Biochemist: The target is an oxidoreductase FAD/NAD(P)-binding domain-containing protein from Microbacteriaceae: MQLIAGGSGVVPLLAMARARAVADSAAPFRLLCSTRSPDDAMYADEISRLPPAAFTVSWVYTRQPPPGWPRTAGRVTDAELAQLCWPPAERPAVFVCGPTSFVEAVADALVRIGHEPARIRTERFGGSS

The starting nanobody, numbered sequentially along its chain, is: QVQLVESGGGLVQTGGSLRLSCAASGRTSLIRAVGWFRQAPGKEREFVSSILLVNPGTFYANSVKGRFTISRDNAKNTVYLQMNSLKAEDTAVYYCAASNNDFPPYPKPERYHYWGQGTQVTVSS

Structure prediction before any mutation:
């Protein structure tokens, strides 16, 4: 399963991650969190307590990365999604949650890199459309 | 799970060099970051260096910056710490640690989930 969060979109995805931790599922989860800076990261301590045998966590910073961070600040790119997420060949169930513009950009990028649209679920917060 | 085994420690004179290795085995695809920590007698464990494995960023404590270099060999699932210009204050047990989370690549040992047993480095005059 692939979880992709923009800002406060981490809240519902963290609930899903905790349910997996209790269920003792064998399938590994990958969590990708997009945030403005480390200081704006929601639930960072709670995310660090997810079972390490069942989860990986990667962070993308859109405005102010930590000093020495290897990426330029910005929204996640197609190349970074391909690098950080489960590859399309694994046919993961994908959940994308965040502001409308984030969700739409990420969902489009996932399809461009080869993920099946039917396997992508989206949840939008804020920003009308 | 993930297992980490350090090697390459030993006795070296001031100004000398050592290269530490951290070999990872098990479910190594879960690892997002590897760090080196050290602990001198009577002191708390302190951060030395870390490397992000997917997005290859490197980080150093101020006390070792310019003297130590962290690197990785993906083919061998091994992270290295090259230690040059060694000083008496570098004497410690060096620990390799790994995390499934790259947030942020930080000096706090509690952010690392897997630990090696340590390797002794002794710098004599």

Structural biologist: Every structure and outcome here is a prediction, and none reflects a measured affinity.

Biochemist: The first candidate carries G57→M and F103→M. What happens?

Structural biologist: In the binder's CDR2, G57 grazes target P70, while F103 in CDR3 nestles among target P38, A41, A44 and W59. Predicted binding is far weaker, with no reliable placement of the nanobody. Flexible methionine may replace the flat ring poorly, though either mutation could be responsible.

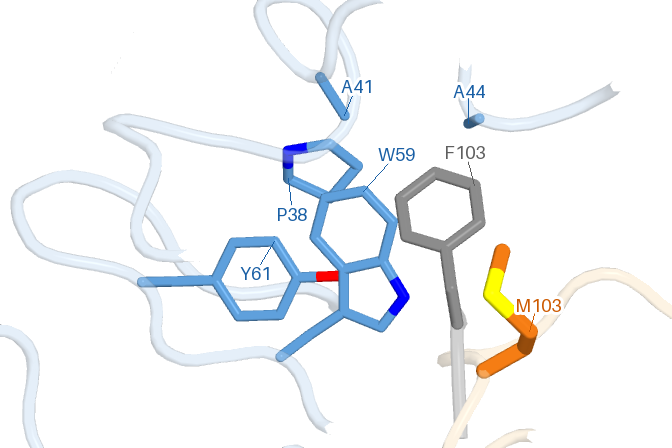
F103→M near target P38, A41, A44 and W59, with the old side chain gray, the new one orange and target residues blue. In every panel, a dashed line is a polar contact in that particular model; some don't hold up in repeat predictions, and the text doesn't count them.

Biochemist: What about R32→K, N100→S and P105→T?

Structural biologist: Binder R32 hydrogen-bonds to target T56 near the like-charged R30. Binder N100 touches target P52 and F55 and bonds to the backbones of F55 and V57, whereas binder P105 has no lasting contact. The calculation strongly disfavors this candidate and leaves its position uncertain. Serine may be too short to reproduce asparagine's side-chain bond.

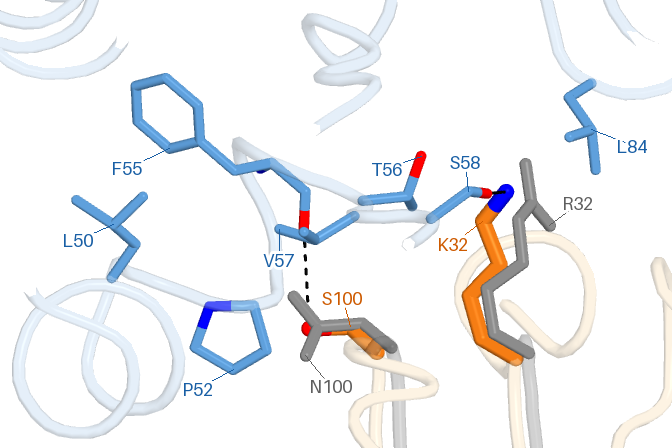
N100→S and R32→K beside target P52, F55, T56 and V57.

Biochemist: And F103→Y with P105→I?

Structural biologist: Binder F103 occupies the patch beside target W59, and its neighbor P105 has no steady partner. Computed binding goes down sharply, and no convincing complex emerges. Tyrosine's hydroxyl may not suit that nonpolar patch, or losing proline may loosen CDR3.

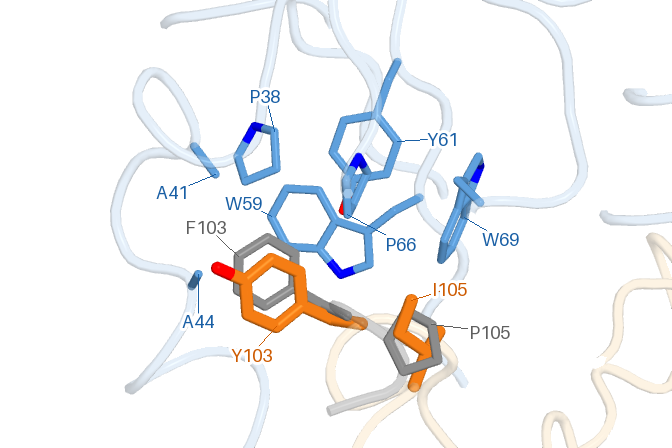
F103→Y and P105→I near target P38, A44, W59 and P66.

Biochemist: How do L30→F and S99→R fare?

Structural biologist: Binder L30, in CDR1, rests against target A53 and T56; binder S99 makes no persistent contact. The modelled interface improves, and this becomes the parent sequence. The new F30 reaches target P28 and W86, while binder R99 stays unengaged. Ring packing plausibly outweighs lost hydrogen bonds to target T56 and Q83 and a lost contact with R71, but neither mutation is tested alone.

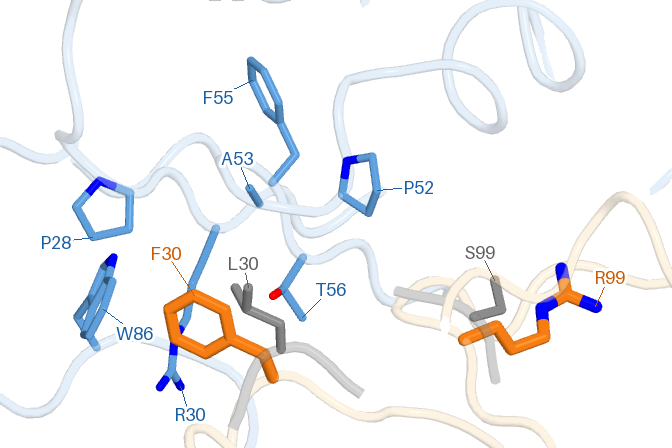
L30→F and S99→R with target P28, A53, T56 and W86.

Biochemist: Next come F30→L, N100→W and F103→Y.

Structural biologist: These alter the ring against target P28 and W86, the asparagine bonded to the target backbone, and the ring beside target W59. Together they are predicted to diminish binding greatly, leaving no dependable arrangement. Tryptophan may be too bulky so close to the target strand, although all three could contribute.

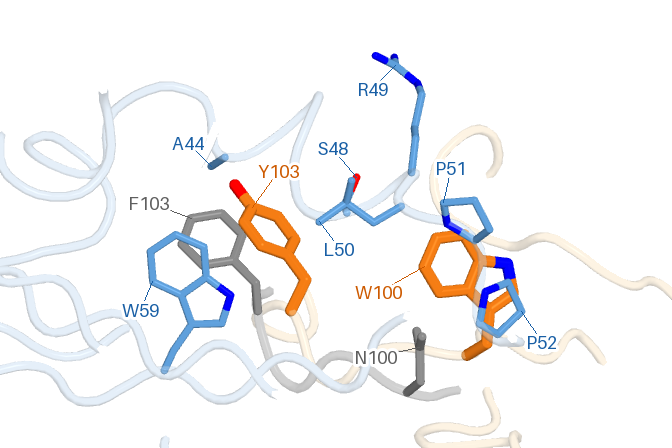
N100→W and F103→Y near target A44, S48, P52 and W59.

Biochemist: What does L52→F do alongside F103→M?

Structural biologist: Binder L52 lies against target W69 and P70, and binder F103 against the W59 patch. The modelled interface deteriorates badly, and new contacts cannot be trusted. Both candidates containing M103 fare poorly, which suggests the ring matters without isolating it.

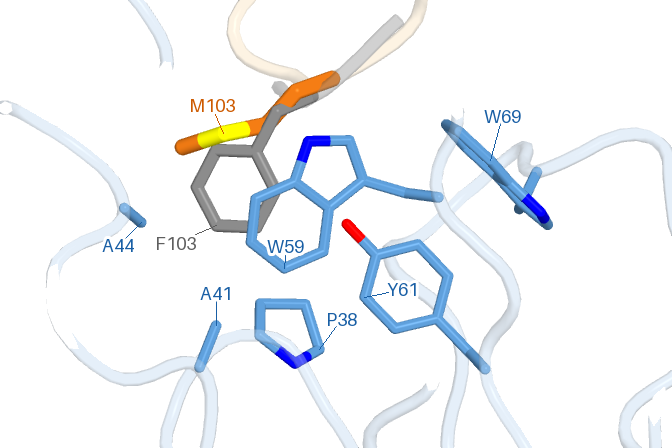
F103→M among target P38, A41, A44 and W59.

Biochemist: Suppose the mutations are N55→W, N100→Y and D102→Y.

Structural biologist: Binder N55 touches target P70, and binder N100 bonds to the target strand. Binder D102 meets target S58 and W69 and bonds to the W59 backbone. This set is heavily disfavored by the calculation, which finds no clear docking position. Large aromatics probably fit badly where compact polar residues approach the target backbone.

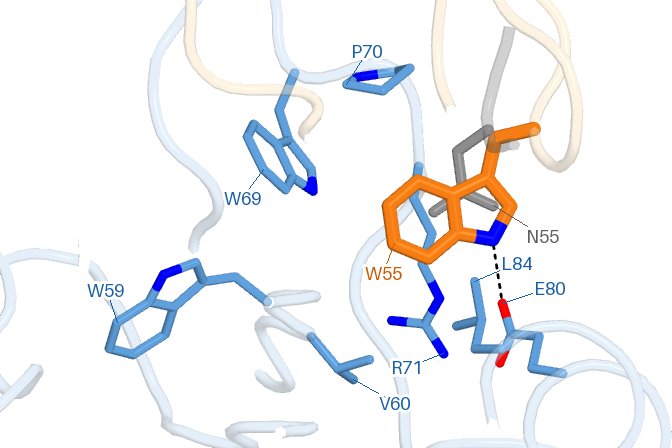
N55→W near target W69, P70, R71 and L84.

Biochemist: How about F30→S, N101→Y and H113→I?

Structural biologist: Binder F30 contacts target P28 and W86, binder N101 hydrogen-bonds to target S48 and W59, and binder H113 leans on target P52. Predicted binding is much weaker, without a well-defined complex. Giving up both ring packing and the asparagine's bonds is a plausible cause.

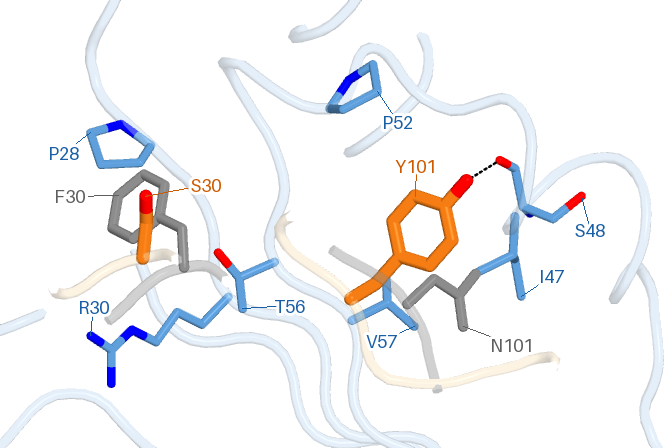
N101→Y and F30→S with target P28, R30, S48 and V57.

Biochemist: And N100→P with Y114→N?

Structural biologist: Binder N100 bonds backbone to backbone with target V57, while binder Y114 only skims target P52 and A53. Computed binding falls steeply, and the orientation is unresolved. Proline lacks both a backbone NH and a side-chain amide, so it may disrupt pairing with the target strand.

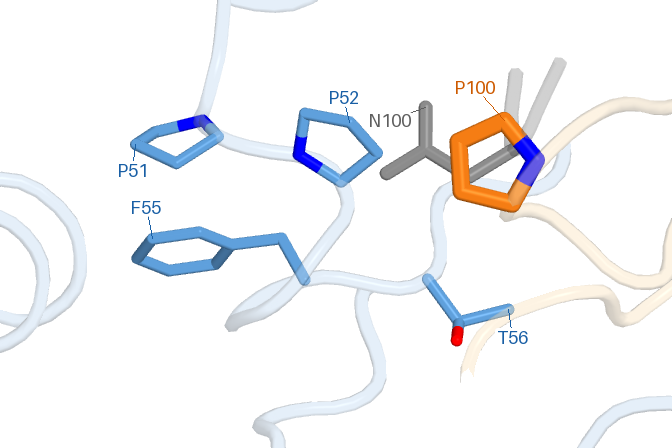
N100→P beside target P52, F55 and T56.

Biochemist: What follows from R32→Q, Y106→F and P109→E?

Structural biologist: Binder R32 now touches target T56 and bonds to S58, still near the positive R30. Binder Y106 brushes target W69, and binder P109 has no regular partner. The calculation favors this candidate, so all three mutations join the parent sequence. Q32 bonds to target T56 and S58 and touches V57, binder F106 settles against target W69, and binder E109 stays free. Binder F30 adds contacts with target R30 and T56, and binder N100 adds a bond to that threonine. Removing charge repulsion while keeping hydrogen bonds may help, as may the closer ring packing.

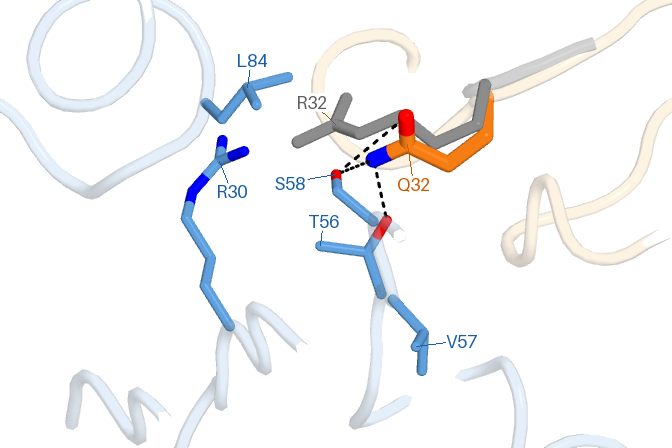
R32→Q near target R30, T56, V57 and S58.

Biochemist: Then N55→F and P56→D, in CDR2?

Structural biologist: In this parent, N55 contacts target R71, and binder P56 just reaches target P70. Predicted binding is stronger, and both mutations carry forward. The binder's F55 spans target P70, R71 and L84, while its D56 has no steady contact and its P104 loses touch with target P38. The broader nonpolar surface of the ring likely helps, though aspartate could contribute indirectly.

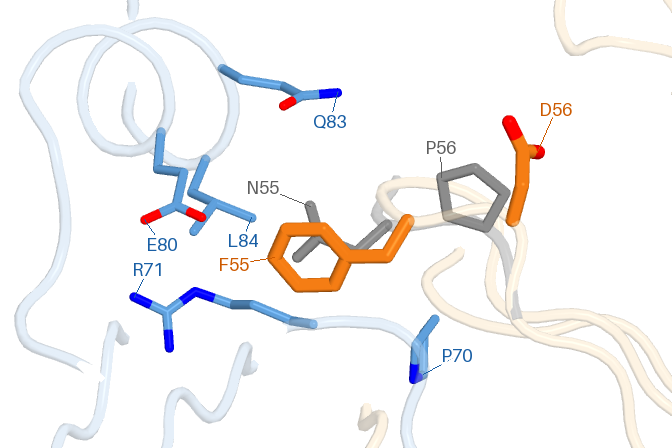
N55→F and P56→D beside target P70, R71 and L84.

Biochemist: What of F59→T, F106→R and Y114→I?

Structural biologist: These three binder rings respectively skim target P67 and G68, lie against W69, and cover P52. The modelled interface deteriorates markedly. None of the replacements holds a contact, and binder F30 loses target R30 and T56, despite gains at binder Q32 and N100. The peripheral rings may collectively steady the complex.

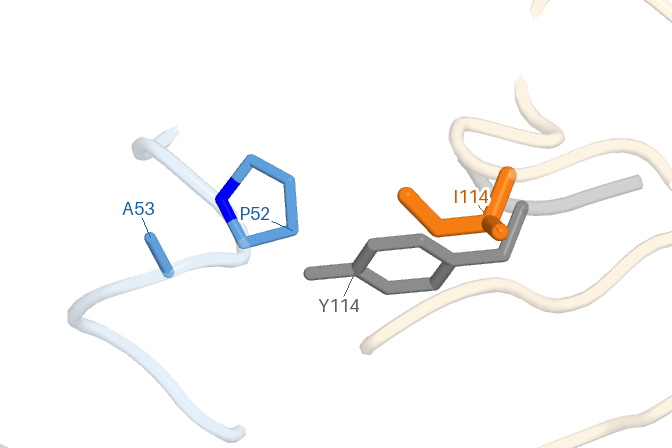
Y114→I near target P52 and A53.

Biochemist: How does G57→F with Y114→M compare?

Structural biologist: Binder G57 lightly touches target P70, and binder Y114 rests on target P52. Computed binding goes down a long way. Although F57 reaches target G68 and P70, binder M114 has no stable contact, and binder F30 trades target R30 and T56 for A53 and A54. The added packing apparently cannot repay those losses.

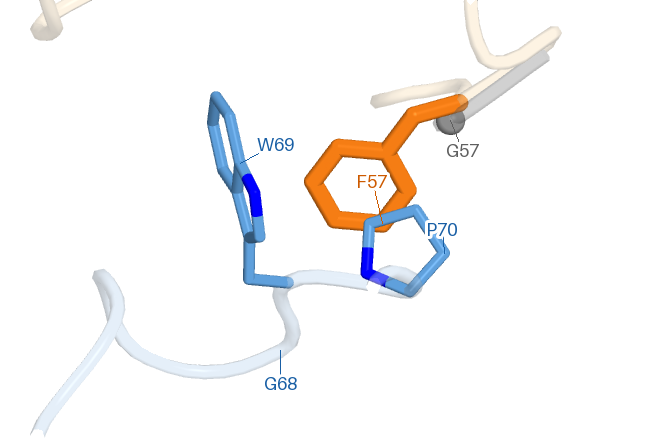
G57→F beside target G68, W69 and P70.

Biochemist: Consider Q32→Y, F59→R and D102→F.

Structural biologist: Binder Q32 bonds to target T56 and S58, binder F59 grazes target P67 and G68, and binder D102 bonds to the target backbone at V57 and W59. The combination is predicted to diminish binding severely, with no credible bound geometry. Two bulky rings may crowd the hydrogen-bond network along this strand.

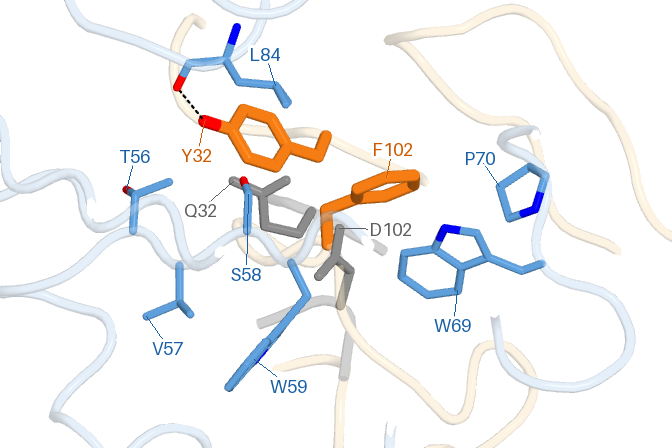
D102→F and Q32→Y along target T56, V57, S58 and W59.

Biochemist: What happens with V54→A and D102→E?

Structural biologist: Binder V54 sits against target Q83 and L84, and binder D102 bonds to target V57 and W59. Predicted binding is weaker. The binder's A54 keeps its backbone bond to target Q83 but loses the packing, while its E102 still touches target S58 and W69 without the hydrogen bonds. Binder F30 gains a contact with target A54. Alanine may be too small, and glutamate too long despite its matching charge.

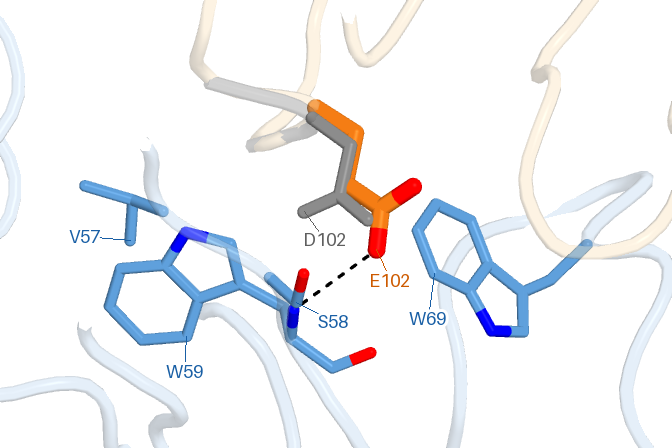
D102→E near target V57, S58, W59 and W69.

Biochemist: And N101→T with F106→W?

Structural biologist: Binder N101 bonds to target S48 and W59 and touches V57; binder F106 meets target W69. The pair is strongly disfavored by the calculation. W106 adds target P66, but binder T101 scarcely reaches the old partners, and binder N100 loses a bond to target P52 amid other shifts. Threonine's shorter reach probably costs more than the larger ring supplies.

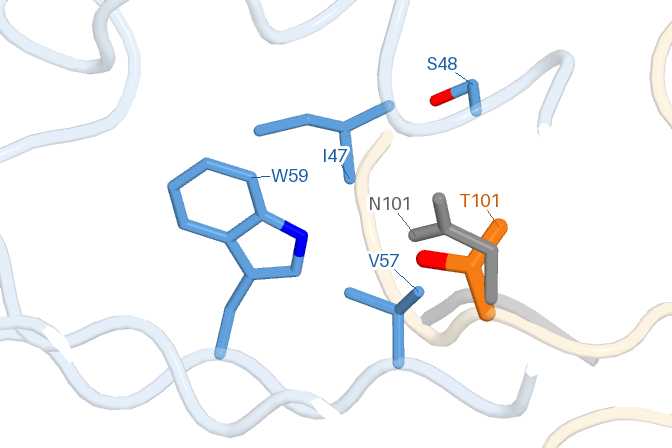
N101→T beside target S48, V57 and W59.

Biochemist: What about G57→I and F103→V?

Structural biologist: Binder G57 sits at the fringe of target P70, while binder F103 fills the patch by target W59. Computed binding drops greatly, with no trustworthy placement. Valine may underfill that patch, but every candidate replacing G57 also fares poorly, so the causes remain entangled.

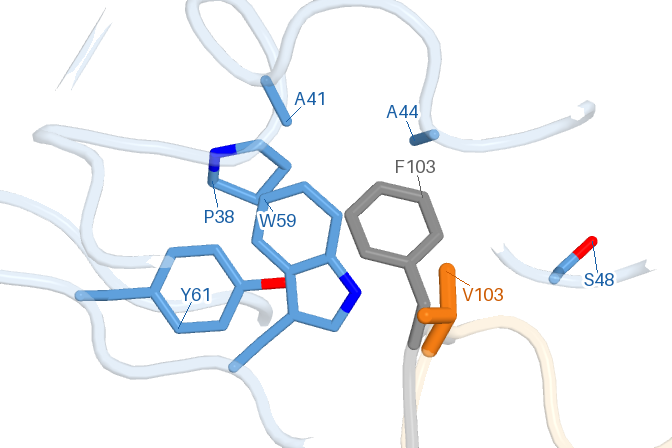
F103→V among target P38, A41, A44 and W59.

Biochemist: Which sequence comes out best overall?

Structural biologist: It carries L30→F, R32→Q, N55→F, P56→D, S99→R, Y106→F and P109→E. Its interface is confidently modelled, and its predicted binding is far stronger than at the start: QVQLVESGGGLVQTGGSLRLSCAASGRTSFIQAVGWFRQAPGKEREFVSSILLVFDGTFYANSVKGRFTISRDNAKNTVYLQMNSLKAEDTAVYYCAARNNDFPPFPKEERYHYWGQGTQVTVSS

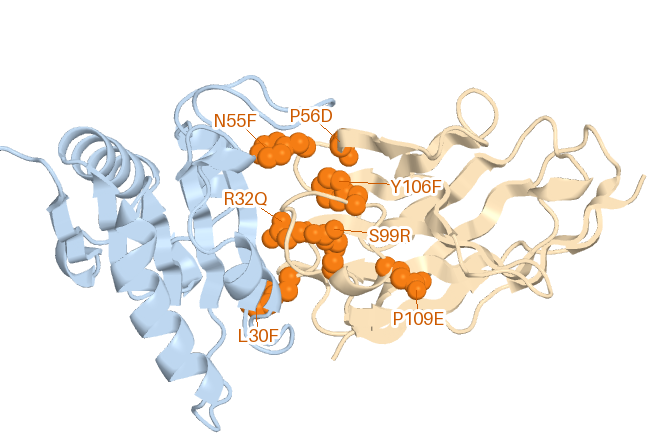
The final complex, with the target pale blue, the binder pale orange and side chains that differ from the start as orange spheres.

Biochemist: So what does this target want from a binder?

Structural biologist: The predictions favor compact polar residues along the target strand from F55 to W59. Binder N100, N101 and D102 supply hydrogen bonds there, joined by a neutral Q32 that avoids repelling target R30.

Around that core, they favor nonpolar packing: binder F103 in the target's P38, A41, A44 and W59 patch, binder F30 against target P28 and W86, and binder F55 across target P70, R71 and L84. The binder's L52 and F106 cover target W69, its V54 meets target L84, and its Y114 rests on target P52. Binder R111 adds a salt bridge to target D45, though no candidate tests it.

Because the mutations come in groups, individual roles are inferred. Still, the predictions argue against replacing binder F103, even with tyrosine, resizing the polar side chains at binder positions 100 to 102, or giving up established hydrogen bonds and ring contacts for extra bulk elsewhere.